Side-chain swaps in an antibody Fv against a Rhodospirillaceae N-acetyltransferase

This site asks a binder to cover exposed aromatic and aliphatic side chains on several strands while also satisfying neighbouring loops rich in asparagine, aspartate and threonine. The target is an N-acetyltransferase from a Rhodospirillaceae bacterium, possibly a single domain of it. Every structure here is computed, and every binding outcome is inferred from those structures rather than measured.

Target sequence: MDDTTIRVINDDTVVIANDNTTIGYATFEKASGTLSYIFVNPAFRRRGYGARLLAASEKEAKKPLKPAEPISPLGRKFFSIIAKV

Starting Fv: VH: DVQLQESGPSLVKPSQTLSLTCSVTGDSITYWMWSWIRKFPGNRLEYMGFVNALGRTYYNPSLKSRISITRDTSKNQYYLDLNSVTTEDTATYYCANFFDPYWGQGTLVTVSA VL: DIVLTQSPATLSVTPGNSVSLSCRASQSVSSNLHWYQQKSHESPRLLIKYASIRLSGIPSRFSGSGSGTDFTLSINSVETEDFGMYFCQQLKTSNRTFGGGTKLEIK

Here is the predicted structure of the unmutated complex.
Amino acid sequence: MDDTTIRVINDDTVVIANDNTTIGYATFEKASGTLSYIFVNPAFRRRGYGARLLAASEKEAKKPLKPAEPISPLGRKFFSIIAKV
Amino acid sequence: DVQLQESGPSLVKPSQTLSLTCSVTGDSITYWMWSWIRKFPGNRLEYMGFVNALGRTYYNPSLKSRISITRDTSKNQYYLDLNSVTTEDTATYYCANFFDPYWGQGTLVTVSA
Amino acid sequence: DIVLTQSPATLSVTPGNSVSLSCRASQSVSSNLHWYQQKSHESPRLLIKYASIRLSGIPSRFSGSGSGTDFTLSINSVETEDFGMYFCQQLKTSNRTFGGGTKLEIK
């Protein structure tokens, strides 16, 4: 019973929301193939929403997405935990 | 409960900078994107721009040379600066969450000599 | 920029009757359209998000429909507290433009 929807707004932002609140979102840059930000509301974490946001962003960008350049140790850590969010 | 409150002067003279503060309670401004919107006399709404979670901004092209949106994450506040105002900038200014329907109550700013 | 054209500009109605408010976009916004109500001296109140999703606490007499370029806000059996301004807003682009509004007033 997943009452959530996935939408693309601003041409660069994927949103997952239920009827009343935004569960999480991600922003991406299609030209550079980067995922610039991802957030899932703490109350909804560890339910796969982070992976759904990444997959929907890659679908909209029509290419795989990487962390924003340059890749730092922090940027690699952020990307590696997206699936846990 | 997320709450937003605008503050700043209600009167600004032409050619000066209009400066407003939005104070946010109930959530961290670092998680979301945050907007400024204004309503002119005659009930026209204009989207002015937003600041994203990384502190990057988008500005309405009609305002781009005059507008600045900034934030202070330690105070949980974000700001509007509009330079070189004219009487056509007289409006009620709102801050709002970009995603969910949380708006401030609005503050009227009058630009007159 | 995406231009939103709302019609009519003013709609006079006797309470109890039903009305429809139109918002037309200059290019497709998919379902990325919000409807707001604004009464005098109040902040805009979001009624309908993403064309058709009514927010909790909004009376069931309000409904939204449409996608692409043509959108409708319907109010069944208008009540006296419904009078005021109604705006649409598109969210397809970062410049989240508003329509010019429809004033709903008592006939």
């Amino acid at each position: 019973m997943d009452d959530t929807t996935i939408r693309v707004i601003n041409d660069d932002t994927v949103v997952i929301a239920n009827d009343n609140t935004t569960i999480g979102y991600a922003t991406f840059e299609k030209a550079s193939g980067t995922l610039s930000y991802i957030f899932v509301n703490p109350a909804f974490r560890r339910r796969g929403y982070g992976a759904r946001l990444l997959a929907a962003s890659e679908k909209e960008a029509k290419k795989p997405l990487k962390p924003a350049e340059p890749i730092s140790p922090l940027g690699r850590k952020f990307f590696s935990i997206i699936a846990k969010v | 409960d997320v709450q937003l409150q605008e503050s700043g002067p209600s009167l600004v003279k032409p050619s000066q900078t209009l400066s407003l503060t939005c104070s946010v309670t109930g959530d961290s401004i670092t998680y979301w994107m945050w907007s400024w919107i204004r309503k002119f006399p005659g009930n026209r709404l204009e989207y002015m721009g937003f600041v994203n979670a990384l502190g990057r901004t988008y500005y309405n092209p009609s305002l781009k040379s005059r507008i600045s949106i900034t934030r202070d994450t330690s105070k949980n506040q974000y700001y509007l600066d509009l330079n070189s105002v004219t009487t056509e900038d007289t409006a009620t200014y709102y801050c709002a969450n970009f995603f969910d329907p949380y708006w401030g109550q609005g503050t009227l700013v009058t630009v007159s000599a | 920029d995406i231009v939103l054209t709302q019609s009519p500009a003013t709609l006079s109605v006797t309470p109890g009757n039903s009305v429809s408010l139109s918002c037309r976009a200059s290019q497709s916004v998919s379902s990325n359209l919000h409807w707001y109500q604004q009464k005098s001296h109040e902040s805009p109140r979001l009624l309908i998000k993403y064309a058709s999703i009514r927010l909790s606490g909004i009376p069931s007499r309000f409904s939204g429909s449409g996608s692409g370029t043509d959108f409708t806000l319907s109010i069944n059996s208008v009540e006296t507290e419904d009078f005021g301004m109604y705006f649409c807003q598109q969210l397809k682009t970062s410049n989240r433009t508003f329509g010019g509004g429809t004033k709903l007033e008592i006939k």

Binder residues are marked HC (heavy chain) or LC (light chain) and numbered sequentially along each chain. Each round is compared with the reference, the best design so far, and its swaps are kept only if it improves on that design.

Round 1 swaps HC L to I at position 54, HC F to W at position 98 and LC R to S at position 96, and is predicted to bind much more weakly. In the reference, HC L54 rests on target Y37 and HC F98 on target N10, while LC R96 grazes target I9 and N10. The variant cannot be placed reliably, so the cause is unresolved.

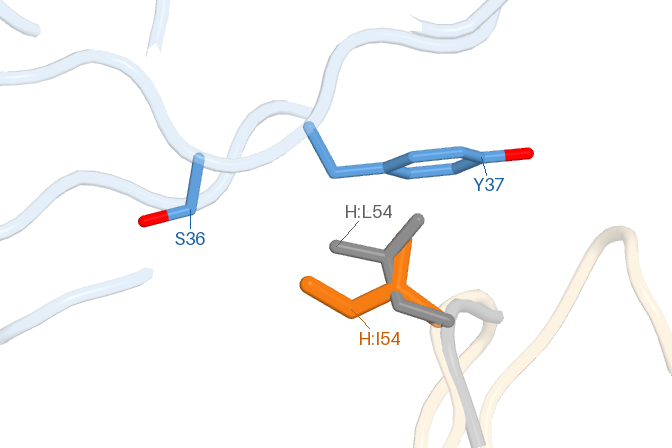
HC L to I at position 54 near target S36 and Y37, with the old side chain gray, the new one orange and target residues blue. Here and below, any dashes link polar atoms that lie close in one sampled model; only those that persist from model to model count as bonds in the text.

In round 2, with HC F to Y at position 99 and LC S to T at position 31, predicted affinity falls sharply. No dependable complex emerges. LC S31 only brushes target R7, whereas HC F99, in CDR-H3, lies against target T13, V15, T22 and Y25, where an added hydroxyl may be hard to accommodate.

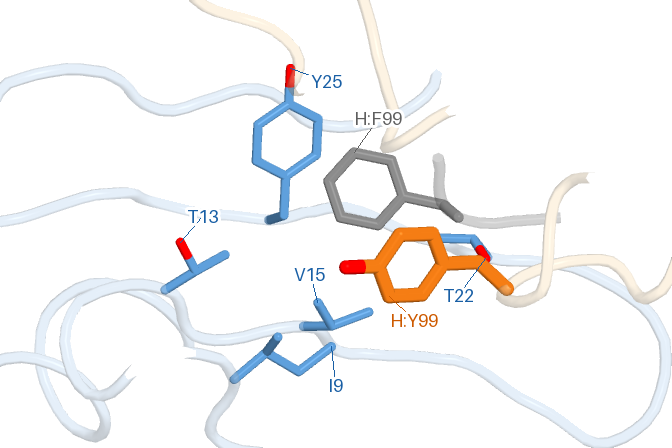
HC F to Y at position 99 among target I9, T13, V15, T22 and Y25.

Round 3 pairs HC Y to W at position 31 with HC F to L at position 99 and is predicted to be deleterious. HC W31 keeps the contacts with target Y25 and F39 and adds P42. HC L99 retains target T22 and Y25 but loses T13 and V15, suggesting that leucine is too small to span the patch.

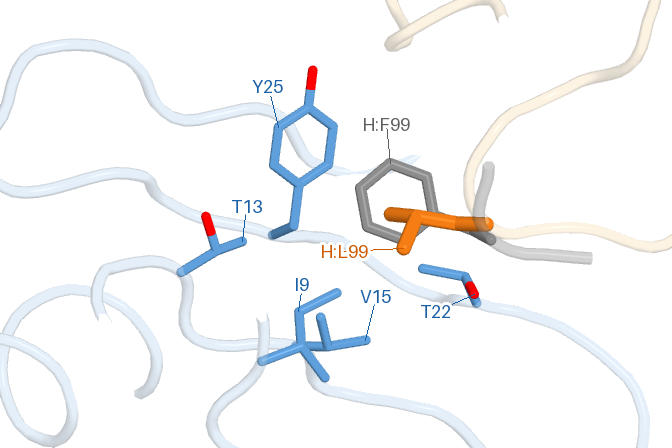
HC F to L at position 99 among target I9, T13, V15, T22 and Y25.

HC F to T at position 50, HC D to P at position 100 and LC S to N at position 94 make up round 4, and predicted affinity drops steeply. The binding mode becomes uncertain. HC F50 and LC S94 only skim target N10, but HC D100 hydrogen-bonds to the side chain and backbone of target T22, which a proline side chain cannot do.

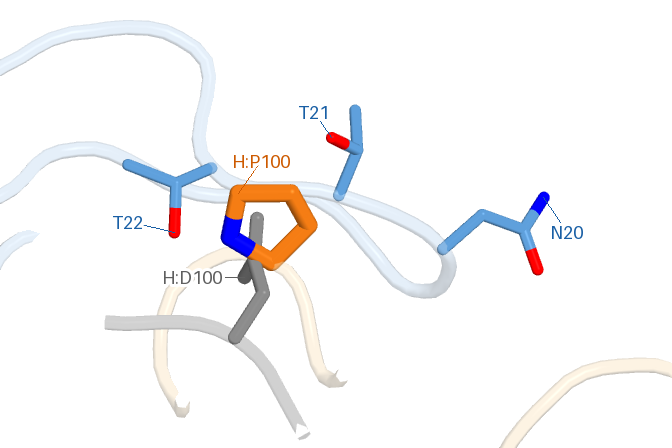
HC D to P at position 100 beside target N20, T21 and T22.

Round 5, HC D to Y at position 100 with LC K to S at position 49, is predicted to be strongly deleterious. The variant has no reliable pose. Besides removing the aspartate, it shortens framework residue LC K49, which hydrogen-bonds to the backbone of target N18 and D19, probably beyond the reach of serine.

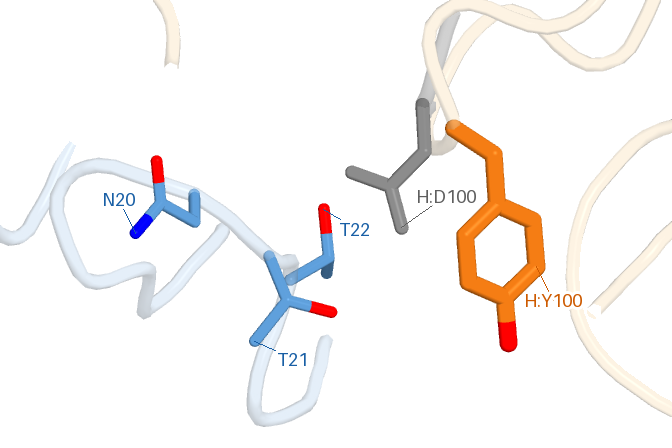
HC D to Y at position 100, laid onto the earlier design's pose, with target N20, T21 and T22.

With HC F to Q at position 50 and LC Y to R at position 50, round 6 is predicted to bind far more weakly. The LC Y50 ring lies against target R7, so arginine could bring like charges together, although the complex is too uncertain to confirm this.

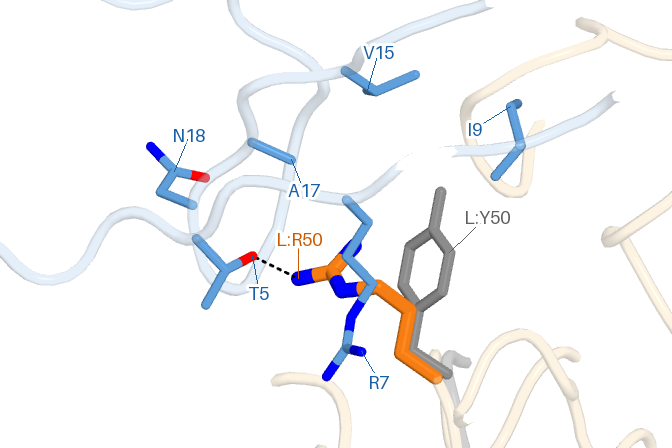
LC Y to R at position 50 near target T5, R7, I9, V15, A17 and N18.

Round 7 alters CDR-H1 with HC T to S at position 30, Y to N at position 31 and W to Y at position 32, and predicted affinity falls a long way. The original residues make backbone hydrogen bonds to target Y37 and Y25 and cover T22, Y25 and F39. Smaller side chains may leave this surface exposed, but no trustworthy pose is available.

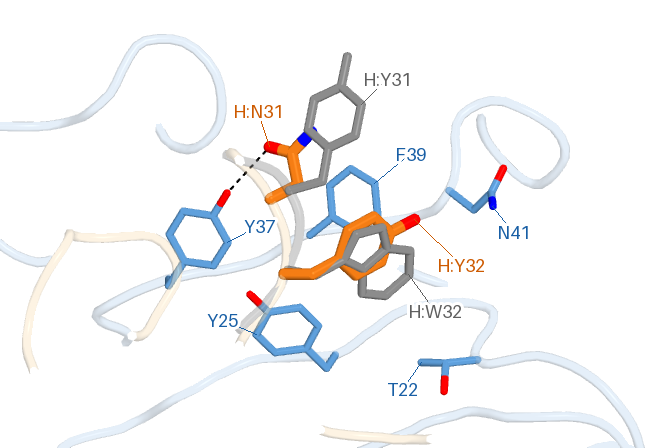
HC Y to N at position 31 and W to Y at position 32, with target T22, Y25, Y37, F39 and N41.

Round 8 combines HC A to P at position 53, HC L to R at position 54 and LC S to N at position 52, and is predicted to bind more weakly. HC P53 adds contact with target Y25, but HC R54 trades packing on target Y37 for a hydrogen bond to the S36 backbone, and HC D100 loses target T21. The lost packing may outweigh the gains. LC position 52 has no steady contact in either form.

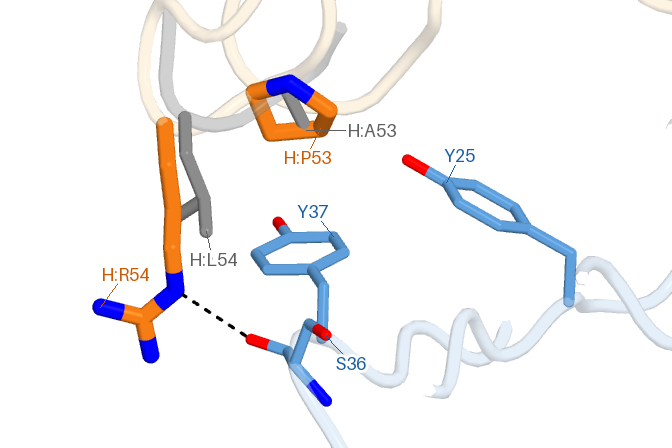
HC L to R at position 54 and A to P at position 53, with target Y25, S36 and Y37.

For round 9, HC A to V at position 53, HC F to Y at position 99 and LC S to T at position 56, the predicted loss of affinity is large. As in round 2, tyrosine at HC 99 accompanies an ill-defined complex, which casts suspicion on the hydroxyl. Valine could also crowd target Y37.

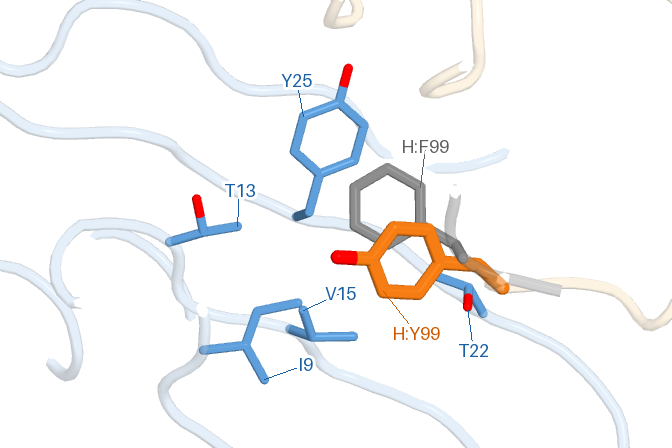
HC F to Y at position 99, laid onto the earlier design's pose, with target I9, T13, V15, T22 and Y25.

Round 10 brings together HC T to S at position 30, LC S to T at position 56 and LC R to K at position 96, and is predicted to bind more tightly. Glancing contacts become hydrogen bonds, from LC T56 to target N20 and from LC K96 to target N10. HC S30 loses the backbone hydrogen bond to target Y37, while HC L54 gains contact with target S36. Better pairing with the loop asparagines may explain the gain. All three swaps enter the reference.

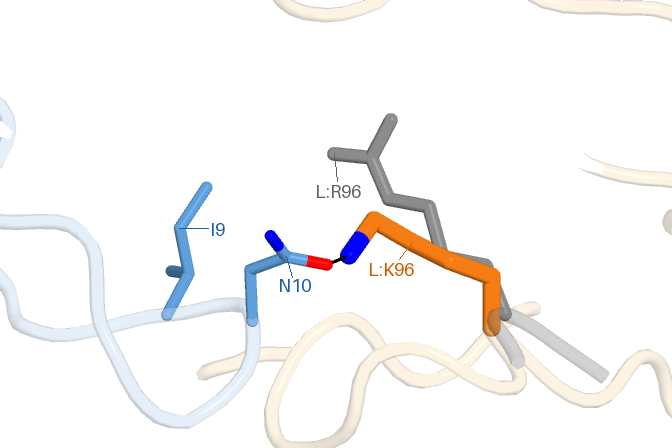
LC R to K at position 96 beside target I9 and N10.

Round 11 applies HC Y to N at position 31 and HC W to Y at position 32 to this reference, and predicted affinity falls sharply. HC N31 preserves the contacts with target Y25 and F39, and LC S94 gains a hydrogen bond to the target N10 backbone. HC Y32, however, keeps only target F39 and loses T22 and Y25, suggesting that the broad indole is needed to bridge them.

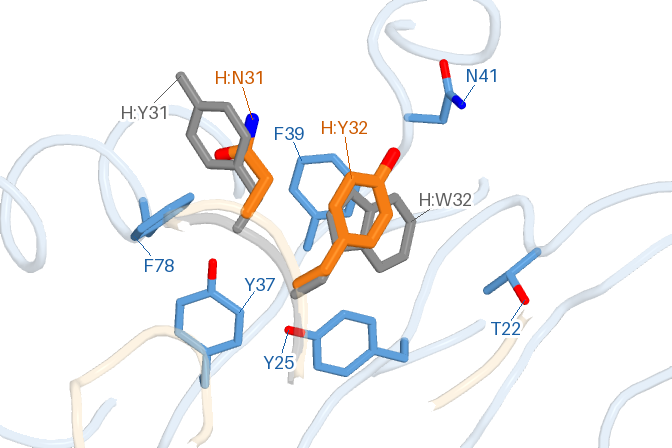
HC Y to N at position 31 and W to Y at position 32, with target T22, Y25, Y37, F39, N41 and F78.

In round 12, LC K to S at position 92 and LC K to Q at position 96 are together predicted to be beneficial. LC S92 keeps the backbone-to-backbone hydrogen bonds with target N10 and D11, which need no lysine. LC Q96 loses the hydrogen bond to target N10, while HC F99 gains packing on target I9. That packing may help, though the contacts do not fully explain the gain. Both swaps join the reference.

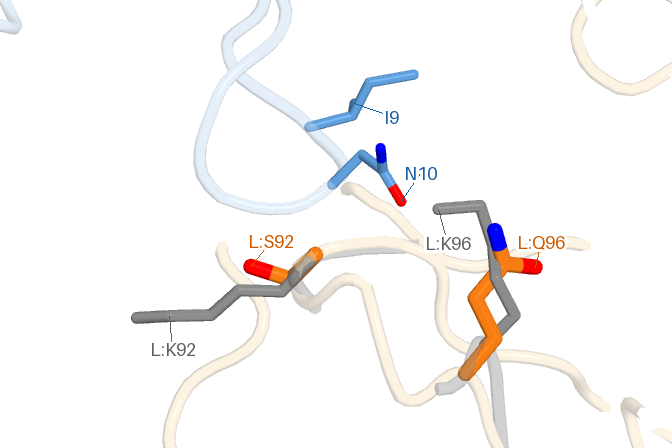
LC K to S at position 92 and K to Q at position 96, with target I9 and N10.

With HC D to A at position 100 and LC S to A at position 94 in round 13, predicted affinity falls. HC A100 loses the aspartate's hold on target T21 and T22, and LC A94 keeps only its backbone hydrogen bond to target D11. Both swaps remove hydrogen-bonding side chains, so either could be responsible.

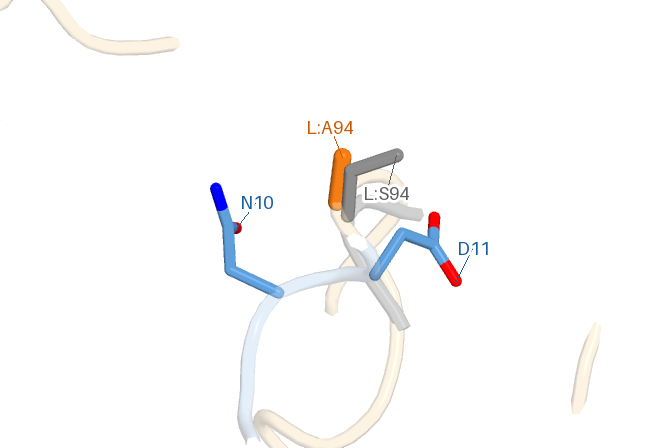
LC S to A at position 94 beside target N10 and D11.

Round 14 swaps HC F to T at position 98, HC F to L at position 99 and LC N to Y at position 32, and is predicted to bind far more weakly. Its placement is uncertain. CDR-H3 gives up the rings covering target N10 and the strand patch, and tyrosine may be too bulky where LC N32 hydrogen-bonds to the target V8 backbone.

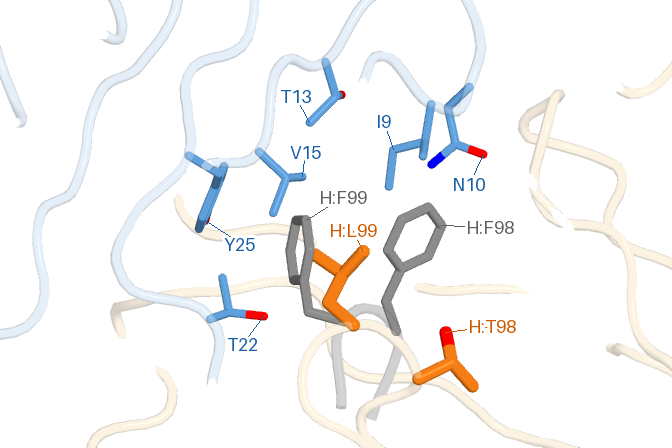
HC F to L at position 99 and F to T at position 98, with target I9, N10, T13, V15, T22 and Y25.

LC N to W at position 32, LC K to S at position 49 and LC S to Y at position 94, in round 15, are predicted to be highly deleterious. No convincing complex forms in the model. The replaced residues hydrogen-bond to target V8, to N18 and D19, and to D11, respectively, and the new side chains are probably the wrong size to do the same.

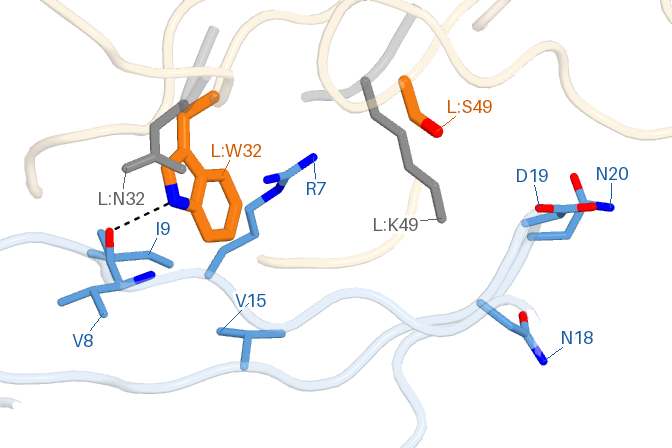
LC N to W at position 32 and K to S at position 49, with target R7, V8, I9, V15, N18, D19 and N20.

Round 16 joins HC F to L at position 99 with LC N to D at position 32, and predicted affinity drops steeply. HC L99 touches only target Y25, losing I9, T13, V15 and T22. LC D32 stays on target I9 but loses the V8 backbone hydrogen bond, plausibly because a carboxylate cannot donate one. LC S94 also loses its side-chain bond to target D11.

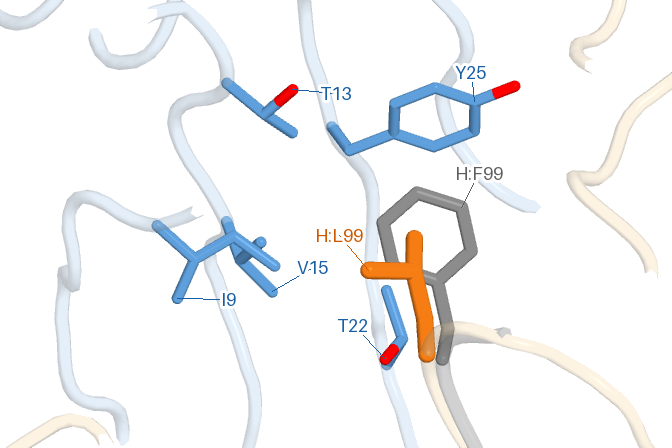
HC F to L at position 99 among target I9, T13, V15, T22 and Y25.

After HC R to F at position 56 and HC F to D at position 98, the round 17 variant is predicted to bind much more weakly. It cannot be positioned with confidence. Phenylalanine cannot replace the HC R56 salt bridge to target E29, and aspartate puts a charge where a ring covered target N10.

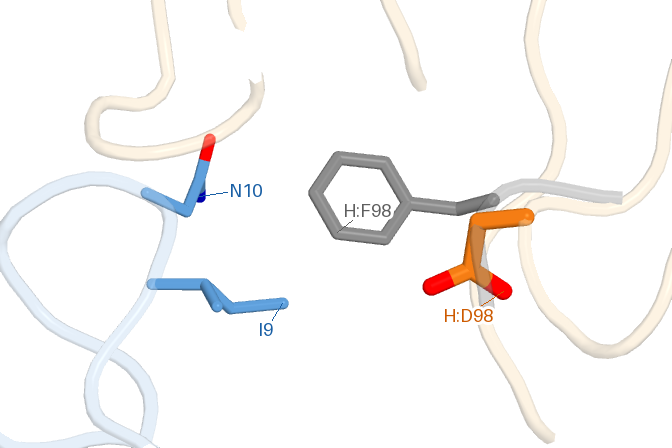
HC F to D at position 98, laid onto the earlier design's pose, with target I9 and N10.

Round 18, HC F to D at position 50 with LC Y to I at position 50, is predicted to be strongly deleterious. The replaced rings lie against target N10 and R7, respectively. Flat faces may suit those amide and guanidinium groups, but the variant's pose is too doubtful to show it.

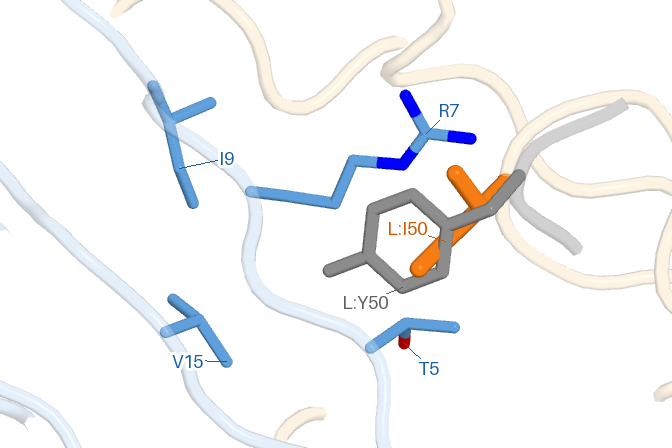
LC Y to I at position 50 near target T5, R7, I9 and V15.

The best design is the round 12 reference, which carries HC S30 and LC T56, S92 and Q96. It is predicted to bind much more tightly than the starting Fv, with moderate confidence in the modelled interface.

Final Fv: VH: DVQLQESGPSLVKPSQTLSLTCSVTGDSISYWMWSWIRKFPGNRLEYMGFVNALGRTYYNPSLKSRISITRDTSKNQYYLDLNSVTTEDTATYYCANFFDPYWGQGTLVTVSA VL: DIVLTQSPATLSVTPGNSVSLSCRASQSVSSNLHWYQQKSHESPRLLIKYASIRLTGIPSRFSGSGSGTDFTLSINSVETEDFGMYFCQQLSTSNQTFGGGTKLEIK

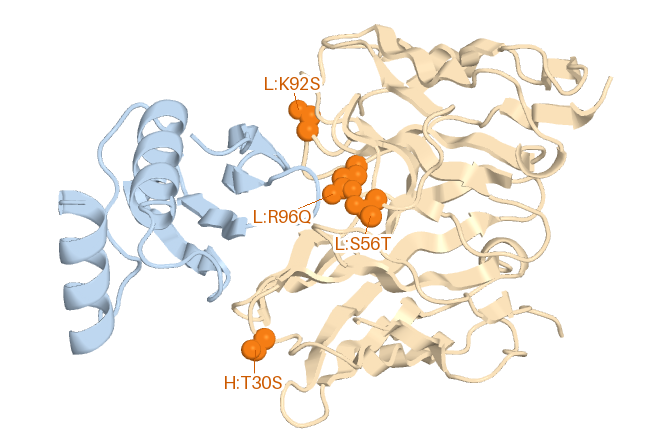
The final complex, with the target pale blue, the binder pale orange and side chains that differ from the start as orange spheres.

Because swaps always come in groups, preferences at single positions are inferences. Over the strands, the predictions favor a nonpolar, largely aromatic core: HC F99 across target I9, T13, V15, T22 and Y25, HC W32 bridging target T22, Y25 and F39, and HC A53 and L54 on target Y37. They also favor keeping the rings of HC F50 and F98 on target N10 and of LC Y50 on target R7.

Around this core, they favor polar side chains of matching reach: HC D100 for target T22, HC R56 for target E29, LC N32 and K49 as donors to the target backbone, LC T56 for target N20 and LC S94 for target D11. LC positions 91 and 92 bond to the target N10 and D11 loop through the backbone, and LC 92 and 96 need no positive charge. The predictions argue against shrinking the core rings, adding a hydroxyl at HC 99, removing the HC 100 carboxylate, or putting bulk or negative charge at LC 32.